Side-chain recognition between a minibinder and MraZ

An arginine projects from a helix of the transcriptional regulator MraZ from Variovorax, placing a positive charge beside strands rich in leucine, valine and isoleucine. This surface and its neighbouring loops form the target site for a 66-residue minibinder. All structures and effects on binding described here are computed, and none has been measured.

Target sequence: MPTRHRDVLSATAGGQLTITKHPHGCLMVFPRPEWEKFRERIAALPMSAQWWKRVFLGNAMDVDMDGTGRVLISPELRAAAGITRDALLLGMGNHFELWDKATYDAKEAEATQGEMPDVFQDFSF

Starting binder sequence: GPEPVFVPLIPVNFTIDGKTYIVKRATQRVVKPDPDTDYDYADVYLEAIDEDGNDVIKKIQLLFER

The two are predicted to dock like this:
Amino acid sequence: MPTRHRDVLSATAGGQLTITKHPHGCLMVFPRPEWEKFRERIAALPMSAQWWKRVFLGNAMDVDMDGTGRVLISPELRAAAGITRDALLLGMGNHFELWDKATYDAKEAEATQGEMPDVFQDFSF
Amino acid sequence: GPEPVFVPLIPVNFTIDGKTYIVKRATQRVVKPDPDTDYDYADVYLEAIDEDGNDVIKKIQLLFER
């Protein structure tokens, strides 16, 4: 067994998850250790960010995946994300985003039909 | 368009039935009613690496209470 794979498998983030709302209309699904890091960073933000702190911290729900791989999404979280016919789970490095597929497609189309971000407009051609 | 494919920059570990997997990506799935329960569900497939270093596909199930 490659040592590299064994070292990664020692990471801690089993079936313990925390799920919270994201202002863009999806759910953030964190392995609990990554949630704890995120929570500390959010809590340290100044009072000018108080409403965003409330959104992330005040709506967080601890959800444990059962031994057969099932994750319960409460009706409140489902409604917050508007999940209807198709669900999309995206990996974001240290957490997942859970989207309603139609909502995601609409937002992606809006975001990619505009001009490129300003950082790219200054590239010499 | 096609299902977006995201590969985590930092491995995201899931434990299923006592075994740990390094998830490389996950896919879009249809939410279906289960007539025998109060849940709708989506079976989500994870492209992952198992504890032995093998590429595998694992299924998880998202349960949506009605």
């Amino acid at each position: 067994m490659p040592t590299r794979h064994r070292d990664v498998l020692s990471a801690t983030a089993g079936g313990q998850l925390t799920i919270t709302k994201h202002p863009h209309g999806c759910l953030m699904v964190f392995p609990r250790p990554e949630w704890e890091k995120f929570r500390e960073r959010i809590a340290a933000l100044p009072m000018s960010a108080q409403w965003w702190k409330r959104v992330f911290l005040g709506n967080a729900m601890d959800v444990d995946m059962d031994g057969t791989g099932r994750v319960l999404i409460s009706p409140e979280l489902r409604a917050a994300a508007g999940i209807t016919r198709d669900a999309l789970l995206l990996g974001m490095g240290n957490h997942f985003e859970l989207w309603d597929k139609a909502t995601y497609d609409a937002k992606e189309a809006e975001a990619t039909q505009g001009e490129m971000p300003d950082v790219f407009q200054d590239f010499s051609f | 368009g096609p299902e977006p494919v995201f590969v985590p920059l930092i491995p995201v570990n899931f434990t299923i039935d006592g075994k740990t997997y390094i998830v490389k990506r996950a896919t879009q799935r249809v939410v279906k009613p289960d007539p025998d329960t109060d849940y709708d569900y989506a079976d989500v497939y994870l492209e992952a690496i198992d504890e032995d270093g093998n590429d595998v596909i694992k299924k998880i199930q998202l349960l949506f209470e009605r």

In the starting model, binder Asp40 forms a salt bridge with that arginine, target Arg78. The binder's fifth strand pairs with the target backbone at Gly69, Val71 and Ile73, while its third strand runs beside target Ala87 and Leu88. Each variant is made from, and compared with, the template, meaning the best design so far.

The substitutions p.Gln61Glu and p.Leu63Met together leave predicted affinity about the same. Both lie in the fifth strand and preserve its backbone hydrogen bonds. Methionine rests against target Arg70 and Leu72 as leucine does, and glutamate adds a salt bridge to Arg70, while binder Thr15 loses contact with target Gly14. The new charge pair may do little more than repay the cost of shedding water. Neither substitution is kept.

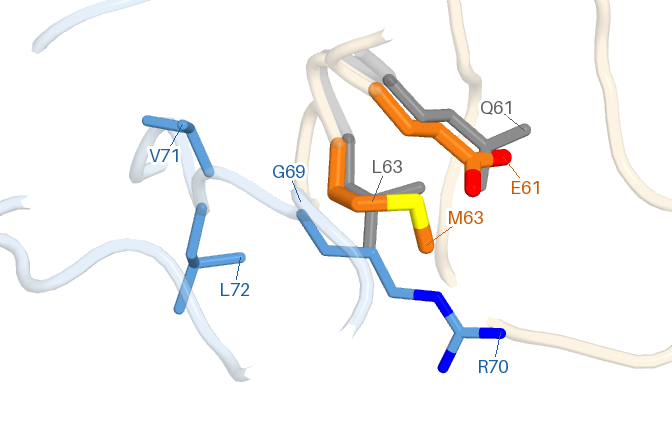
The substitutions p.Gln61Glu and p.Leu63Met, with old side chains in gray, new ones in orange and target Gly69, Arg70, Val71 and Leu72 in blue. The close-ups each come from a single predicted structure, whose polar contacts are dashed; the text counts only contacts that most of the models share.

With p.Asp40Gln, predicted affinity is lower. The template's aspartate, in the fourth strand, lies against target Arg78 and complements its charge, whereas the variant cannot be placed reliably on the target. Glutamine can form hydrogen bonds but is neutral, which suggests that the negative charge matters here. Asp40 stays.

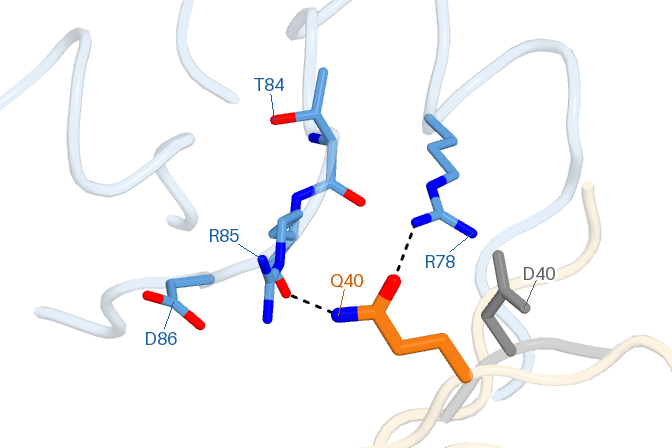
The site of p.Asp40Gln, with target Arg78, Thr84, Arg85 and Asp86.

Combining p.Asn13Ser with p.Leu62Phe makes no appreciable difference to predicted affinity. In the fifth strand, Leu62 touches target Leu98, and the larger phenylalanine also reaches Val71, Ile73 and Leu89. In the first strand, serine gives up the asparagine's hydrogen bond to the backbone of target Val8 and only grazes Pro31. The binder shifts, and its Thr15 and Ala26 part from target Gly14 and Leu89, respectively. Gains and losses may cancel, and the template stands.

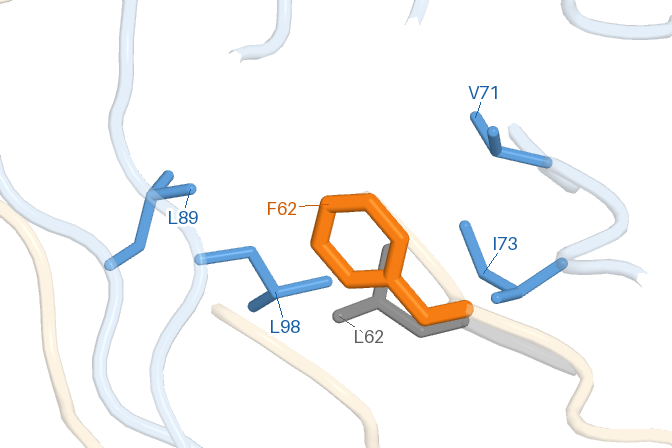
The substitution p.Leu62Phe among target Val71, Ile73, Leu89 and Leu98.

The variant carrying p.Thr15Ser and p.Leu62Gly has lower predicted affinity. In the template, Thr15 of the first strand meets target Gly14, and Leu62 meets target Leu98; the variant yields no dependable model of the complex. Glycine removes a hydrophobic side chain and tends to destabilize a strand, making it a plausible cause, although the threonine's lost methyl group may also count. Both substitutions are discarded.

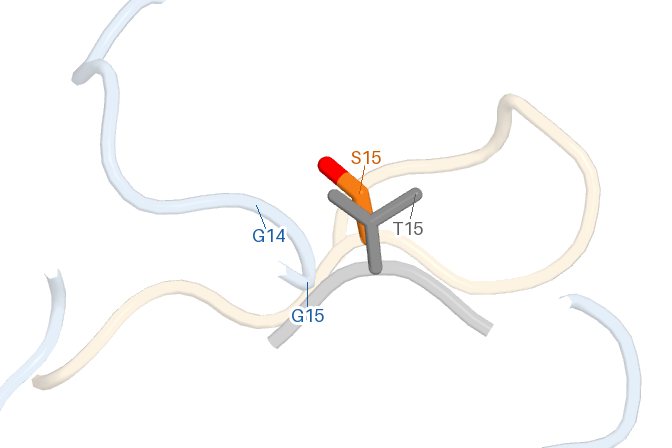
The substitution p.Thr15Ser near target Gly14 and Gly15, with the variant superimposed on the template's pose.

Predicted affinity falls when p.Thr27Ile accompanies p.Arg66Tyr. Both original residues lie in loops at the margin of the interface, Thr27 brushing target Ala87 and Leu89, and Arg66 brushing target Pro75. The variant's position on the target is uncertain, and such faint contacts do not explain the loss. The template is retained.

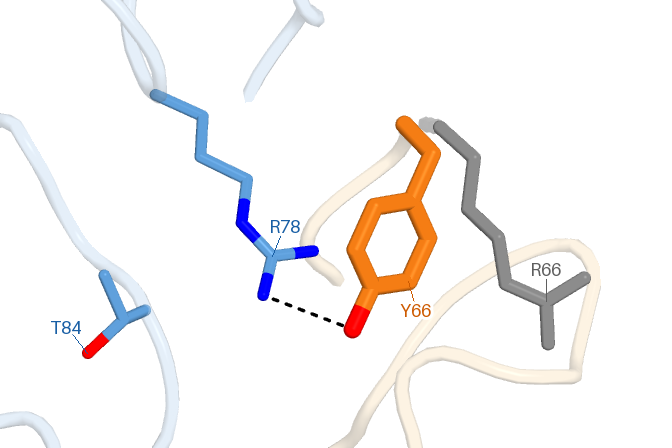
The substitution p.Arg66Tyr, shown with target Arg78 and Thr84.

With p.Arg29Phe, predicted affinity is much higher. This third-strand position keeps its backbone hydrogen bond to target Ala87, and the new ring now packs against Ala87, Leu88 and Leu98. That nonpolar patch probably suits an aromatic ring far better than a charged group that is costly to bury. Binder Asp40 loses its close packing against target Arg78, though their salt bridge persists. This variant becomes the template.

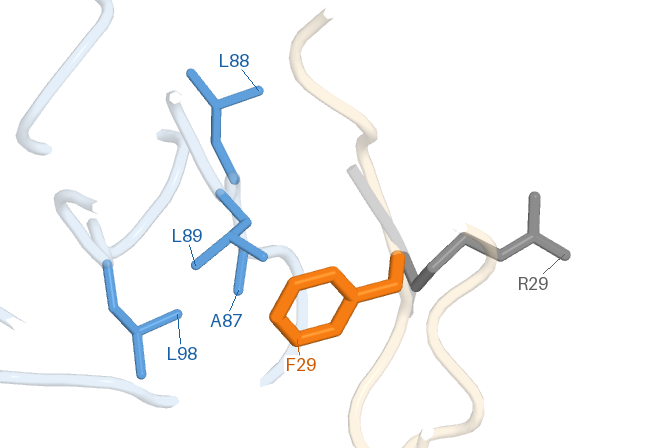
The substitution p.Arg29Phe beside target Ala87, Leu88, Leu89 and Leu98.

The substitution p.Val12His lowers predicted affinity. Valine, in the first strand, fits against target Gly91, Gly93, His95 and Phe96. Histidine keeps the glycine contacts and reaches Met92, but leaves His95 and Phe96. A compact nonpolar side chain seems to fit this corner better than a larger polar ring, and an added contact between binder Phe29 and target Leu89 does not compensate. Val12 remains.

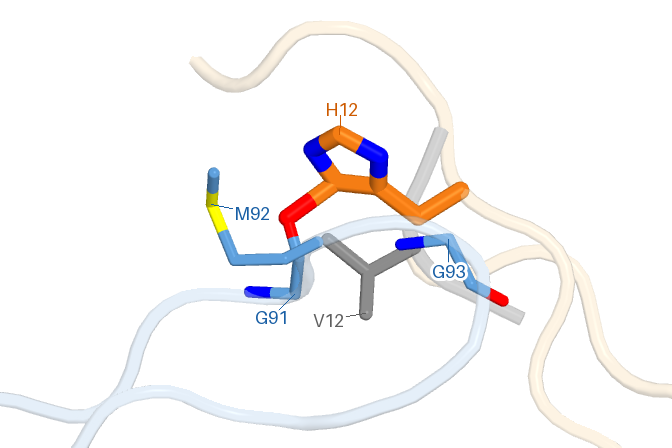
The substitution p.Val12His near target Gly91, Met92 and Gly93, with the old binder superimposed on the new pose.

The variant carrying p.Leu9Ser and p.Phe14Met has higher predicted affinity. Leu9, in a loop, has no persistent partner, whereas serine settles against target Gly91. In the first strand, methionine retains the phenylalanine's contacts with target Leu17 and Phe96 but not Met65. Nearby, binder Ile10 gains a backbone hydrogen bond to target Gly93, and binder Val12 reaches target Pro31. A smaller loop residue and a more flexible hydrophobic one may let the whole segment seat more closely, but their contributions cannot be separated. Both enter the template.

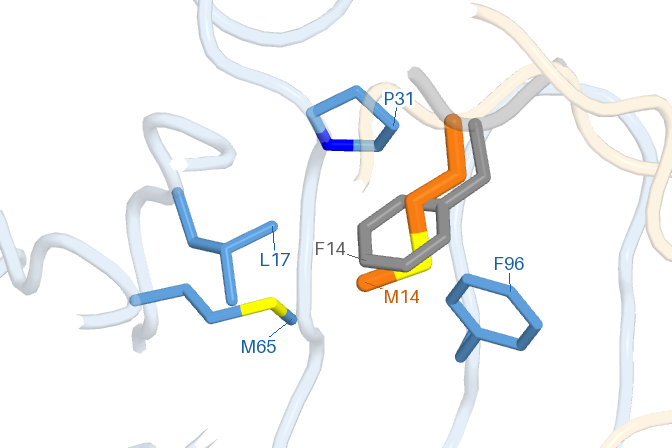
The substitution p.Phe14Met with target Leu17, Pro31, Met65 and Phe96.

Pairing p.Gln28Val with p.Phe29Arg gives lower predicted affinity. In the third strand, valine touches target Ala87 in place of the glutamine's partners, Leu88 and Lys101. The restored arginine makes no lasting contact, so the ring's packing and the backbone bond to Ala87 disappear, as does a backbone bond between binder Thr27 and target Leu89. The result agrees with the earlier benefit of Phe29, although the valine may share responsibility. The template keeps Gln28 and Phe29.

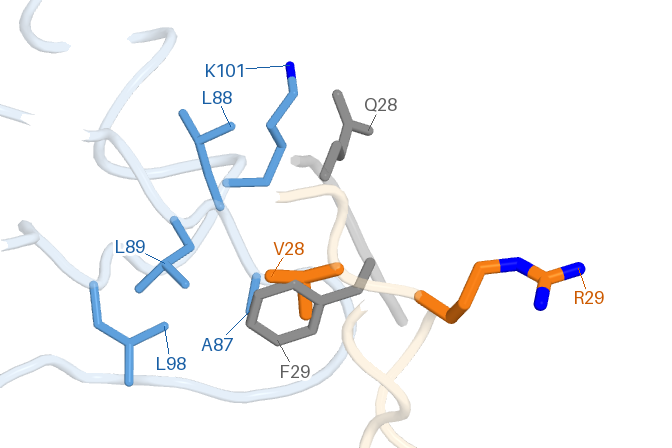
The substitutions p.Gln28Val and p.Phe29Arg with target Ala87, Leu88, Leu89, Leu98 and Lys101.

After p.Val30Lys, predicted affinity is essentially unchanged. This third-strand residue exchanges packing against target Arg85 for a salt bridge with the adjacent Asp86. The interactions appear to be of similar worth, and the lysine is not adopted.

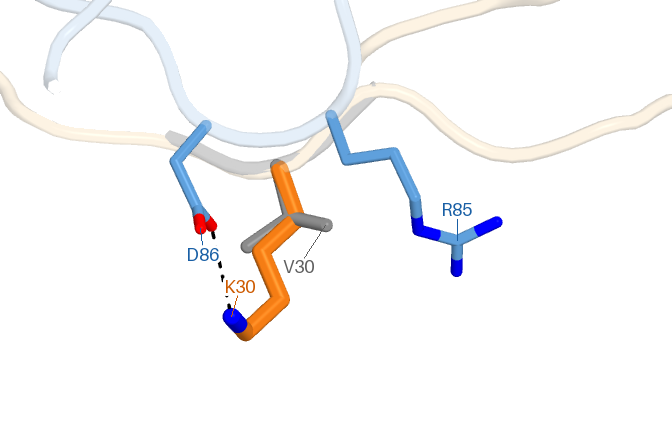
The substitution p.Val30Lys beside target Arg85 and Asp86.

Predicted affinity holds steady with p.Gln61Tyr. Like glutamine, tyrosine lies against target Arg70 and forms backbone hydrogen bonds with Gly69 and Val71. The ring finds no new partner, which probably explains why its extra surface adds nothing. The template is unaltered.

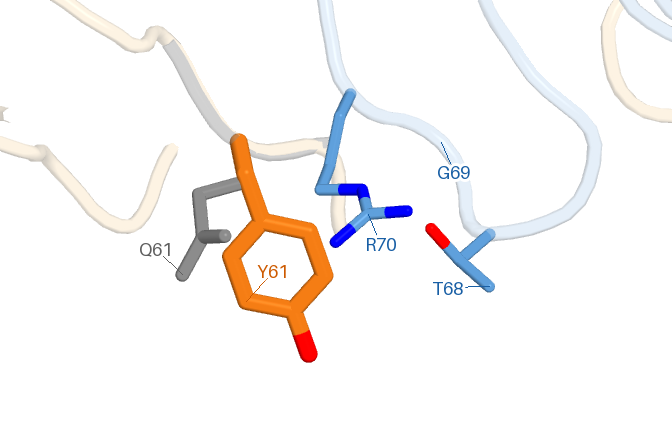
The substitution p.Gln61Tyr near target Thr68, Gly69 and Arg70.

Together, p.Pro11Ile and p.Asp40Glu lower predicted affinity. Glutamate preserves the salt bridge to target Arg78. In the binder's loop, proline only skims target Gly93, while isoleucine packs against Gly91. Its neighbours lose ground, however: Ser9 leaves target Gly91, and Ile10 loses both its backbone bond to Gly91 and its contact with target Met92. The rigid proline may hold this loop in a useful shape, though a cost from the longer acidic side chain cannot be excluded. Neither change is carried forward.

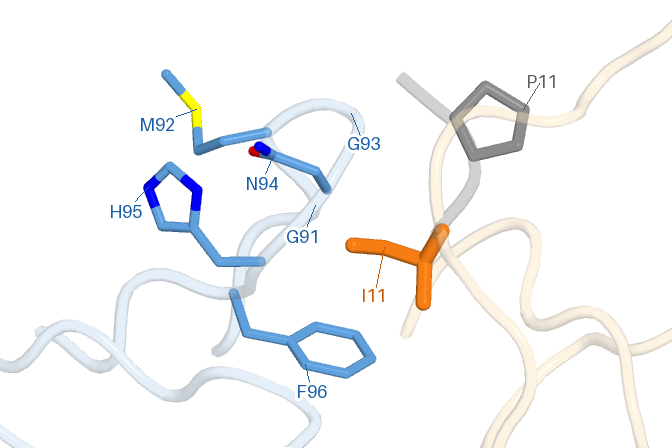
The substitution p.Pro11Ile alongside the target segment from Gly91 to Phe96.

With p.Val31Trp and p.Ile60Thr, predicted affinity is much lower. Val31, in a loop, rests on target Arg85 and pairs with it backbone to backbone. Tryptophan spreads over target Arg78, Ile83, Thr84, Arg85 and Asp86, and still has a hydrogen bond to the Arg85 backbone. In the fifth strand, the isoleucine's packing against target Met65 dwindles to the threonine's slight touch on Met65 and Gly69. Binder Glu65 gains a backbone bond to target Ile73, but binder Met14 and Val30 lose their packing against target Leu17 and Arg85, respectively, and binder Thr27 loses its bond to target Leu89. The bulky ring may disturb the wider fit, the polar threonine may weaken a hydrophobic contact, or both. The pair is set aside.

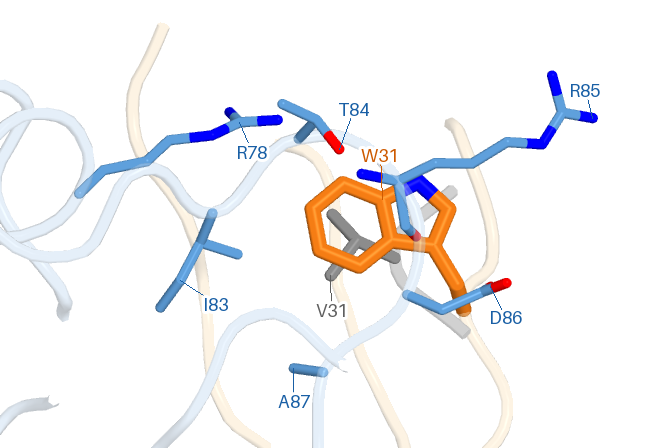
The substitution p.Val31Trp with target Arg78 and the segment from Ile83 to Ala87.

The substitution p.Ile10Gln leaves predicted affinity about where it is. Glutamine retains this loop position's backbone bond to target Gly91 and its packing against Met92, but loses the bond and packing at Gly93. The contacts do not show why that loss is tolerated. Ile10 stays in the template.

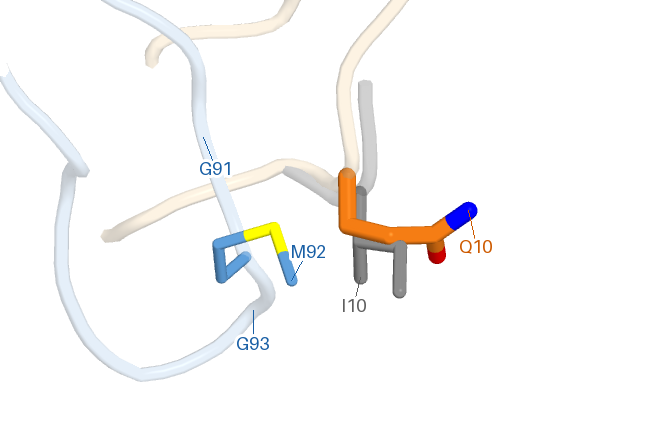
The substitution p.Ile10Gln beside target Gly91, Met92 and Gly93.

For p.Gln61Arg, predicted affinity is comparable to the template's. The backbone bonds to target Gly69 and Val71 persist, as does packing against Arg70 despite the like charges. Since glutamate, tyrosine and arginine are all accommodated, position 61 probably contributes mainly through its backbone. Glutamine is retained.

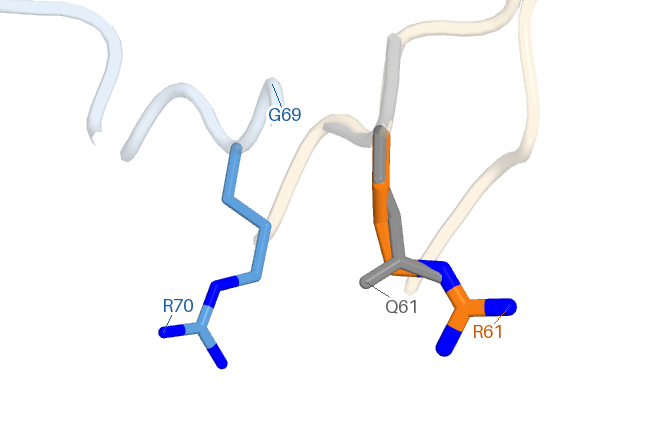
The substitution p.Gln61Arg next to target Gly69 and Arg70.

Predicted affinity rises when p.Thr15Val accompanies p.Thr27Gly. In this template Thr15 only grazes target Gly14 and Gly15, whereas valine, with a methyl in place of the hydroxyl, packs against them. Glycine keeps the backbone bond from position 27 to target Leu89, and binder Ser9 gains a hydrogen bond to the backbone of target Gly91. A nonpolar face may sit better on the target's glycines, and added flexibility at position 27 may ease the binder's loop, but neither substitution is tested alone. Both are kept.

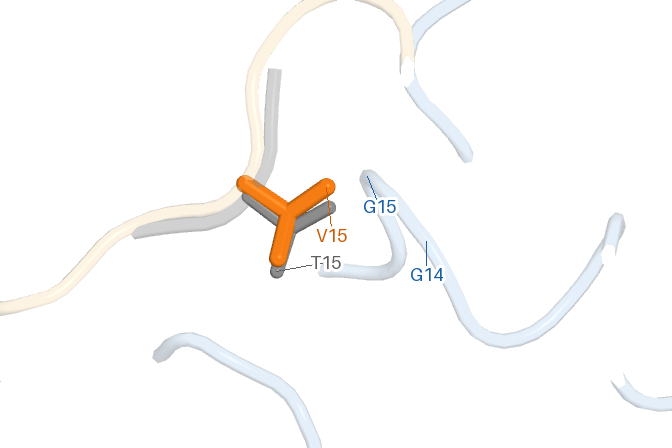
The substitution p.Thr15Val against target Gly14 and Gly15.

The best design overall therefore carries p.Leu9Ser, p.Phe14Met, p.Thr15Val, p.Thr27Gly and p.Arg29Phe. Its predicted affinity is much higher than that of the starting binder, and its interface is modelled with confidence.

Final binder sequence: GPEPVFVPSIPVNMVIDGKTYIVKRAGQFVVKPDPDTDYDYADVYLEAIDEDGNDVIKKIQLLFER

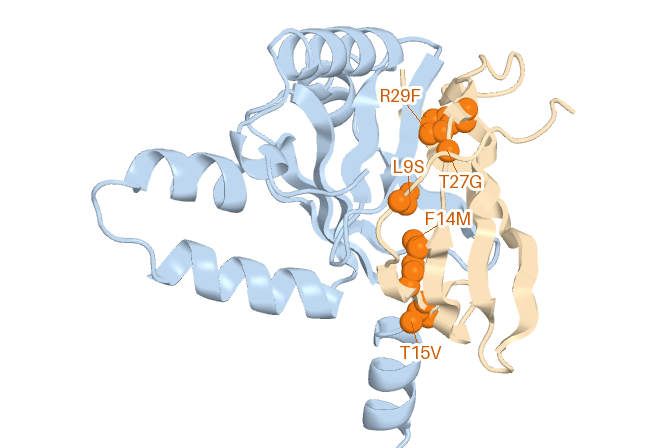
The whole final complex, with the target in pale blue, the binder in pale orange and side chains that differ from the start as orange spheres.

Against this face of MraZ, the predictions favor a binder that pairs its backbone with the target's and places nonpolar side chains alongside. Binder positions 61 and 63 pair with the target strand from Gly69 to Ile73, positions 27, 29 and 31 with target Leu89, Ala87 and Arg85, and position 10 with the target loop at Gly91 and Gly93. The clearest side-chain preferences, each supported by a single substitution, are phenylalanine at 29 for target Leu88 and Leu98, aspartate at 40 for target Arg78, and compact valine at 12 beside target Phe96. Paired substitutions give less direct support for serine at 9, proline at 11, methionine at 14, valine at 15, glycine at 27 and hydrophobic residues at 60 and 62.

Binder positions 10, 30, 61 and 63 tolerate the alternatives tried, and added salt bridges to target Arg70 or Asp86 bring no evident predicted gain. The models disfavor arginine at 29, neutral glutamine at 40 and histidine at 12 and, less certainly, glycine at 62, threonine at 60 and tryptophan at 31. They favor side chains that fill their own patch while leaving the surrounding backbone pairing intact.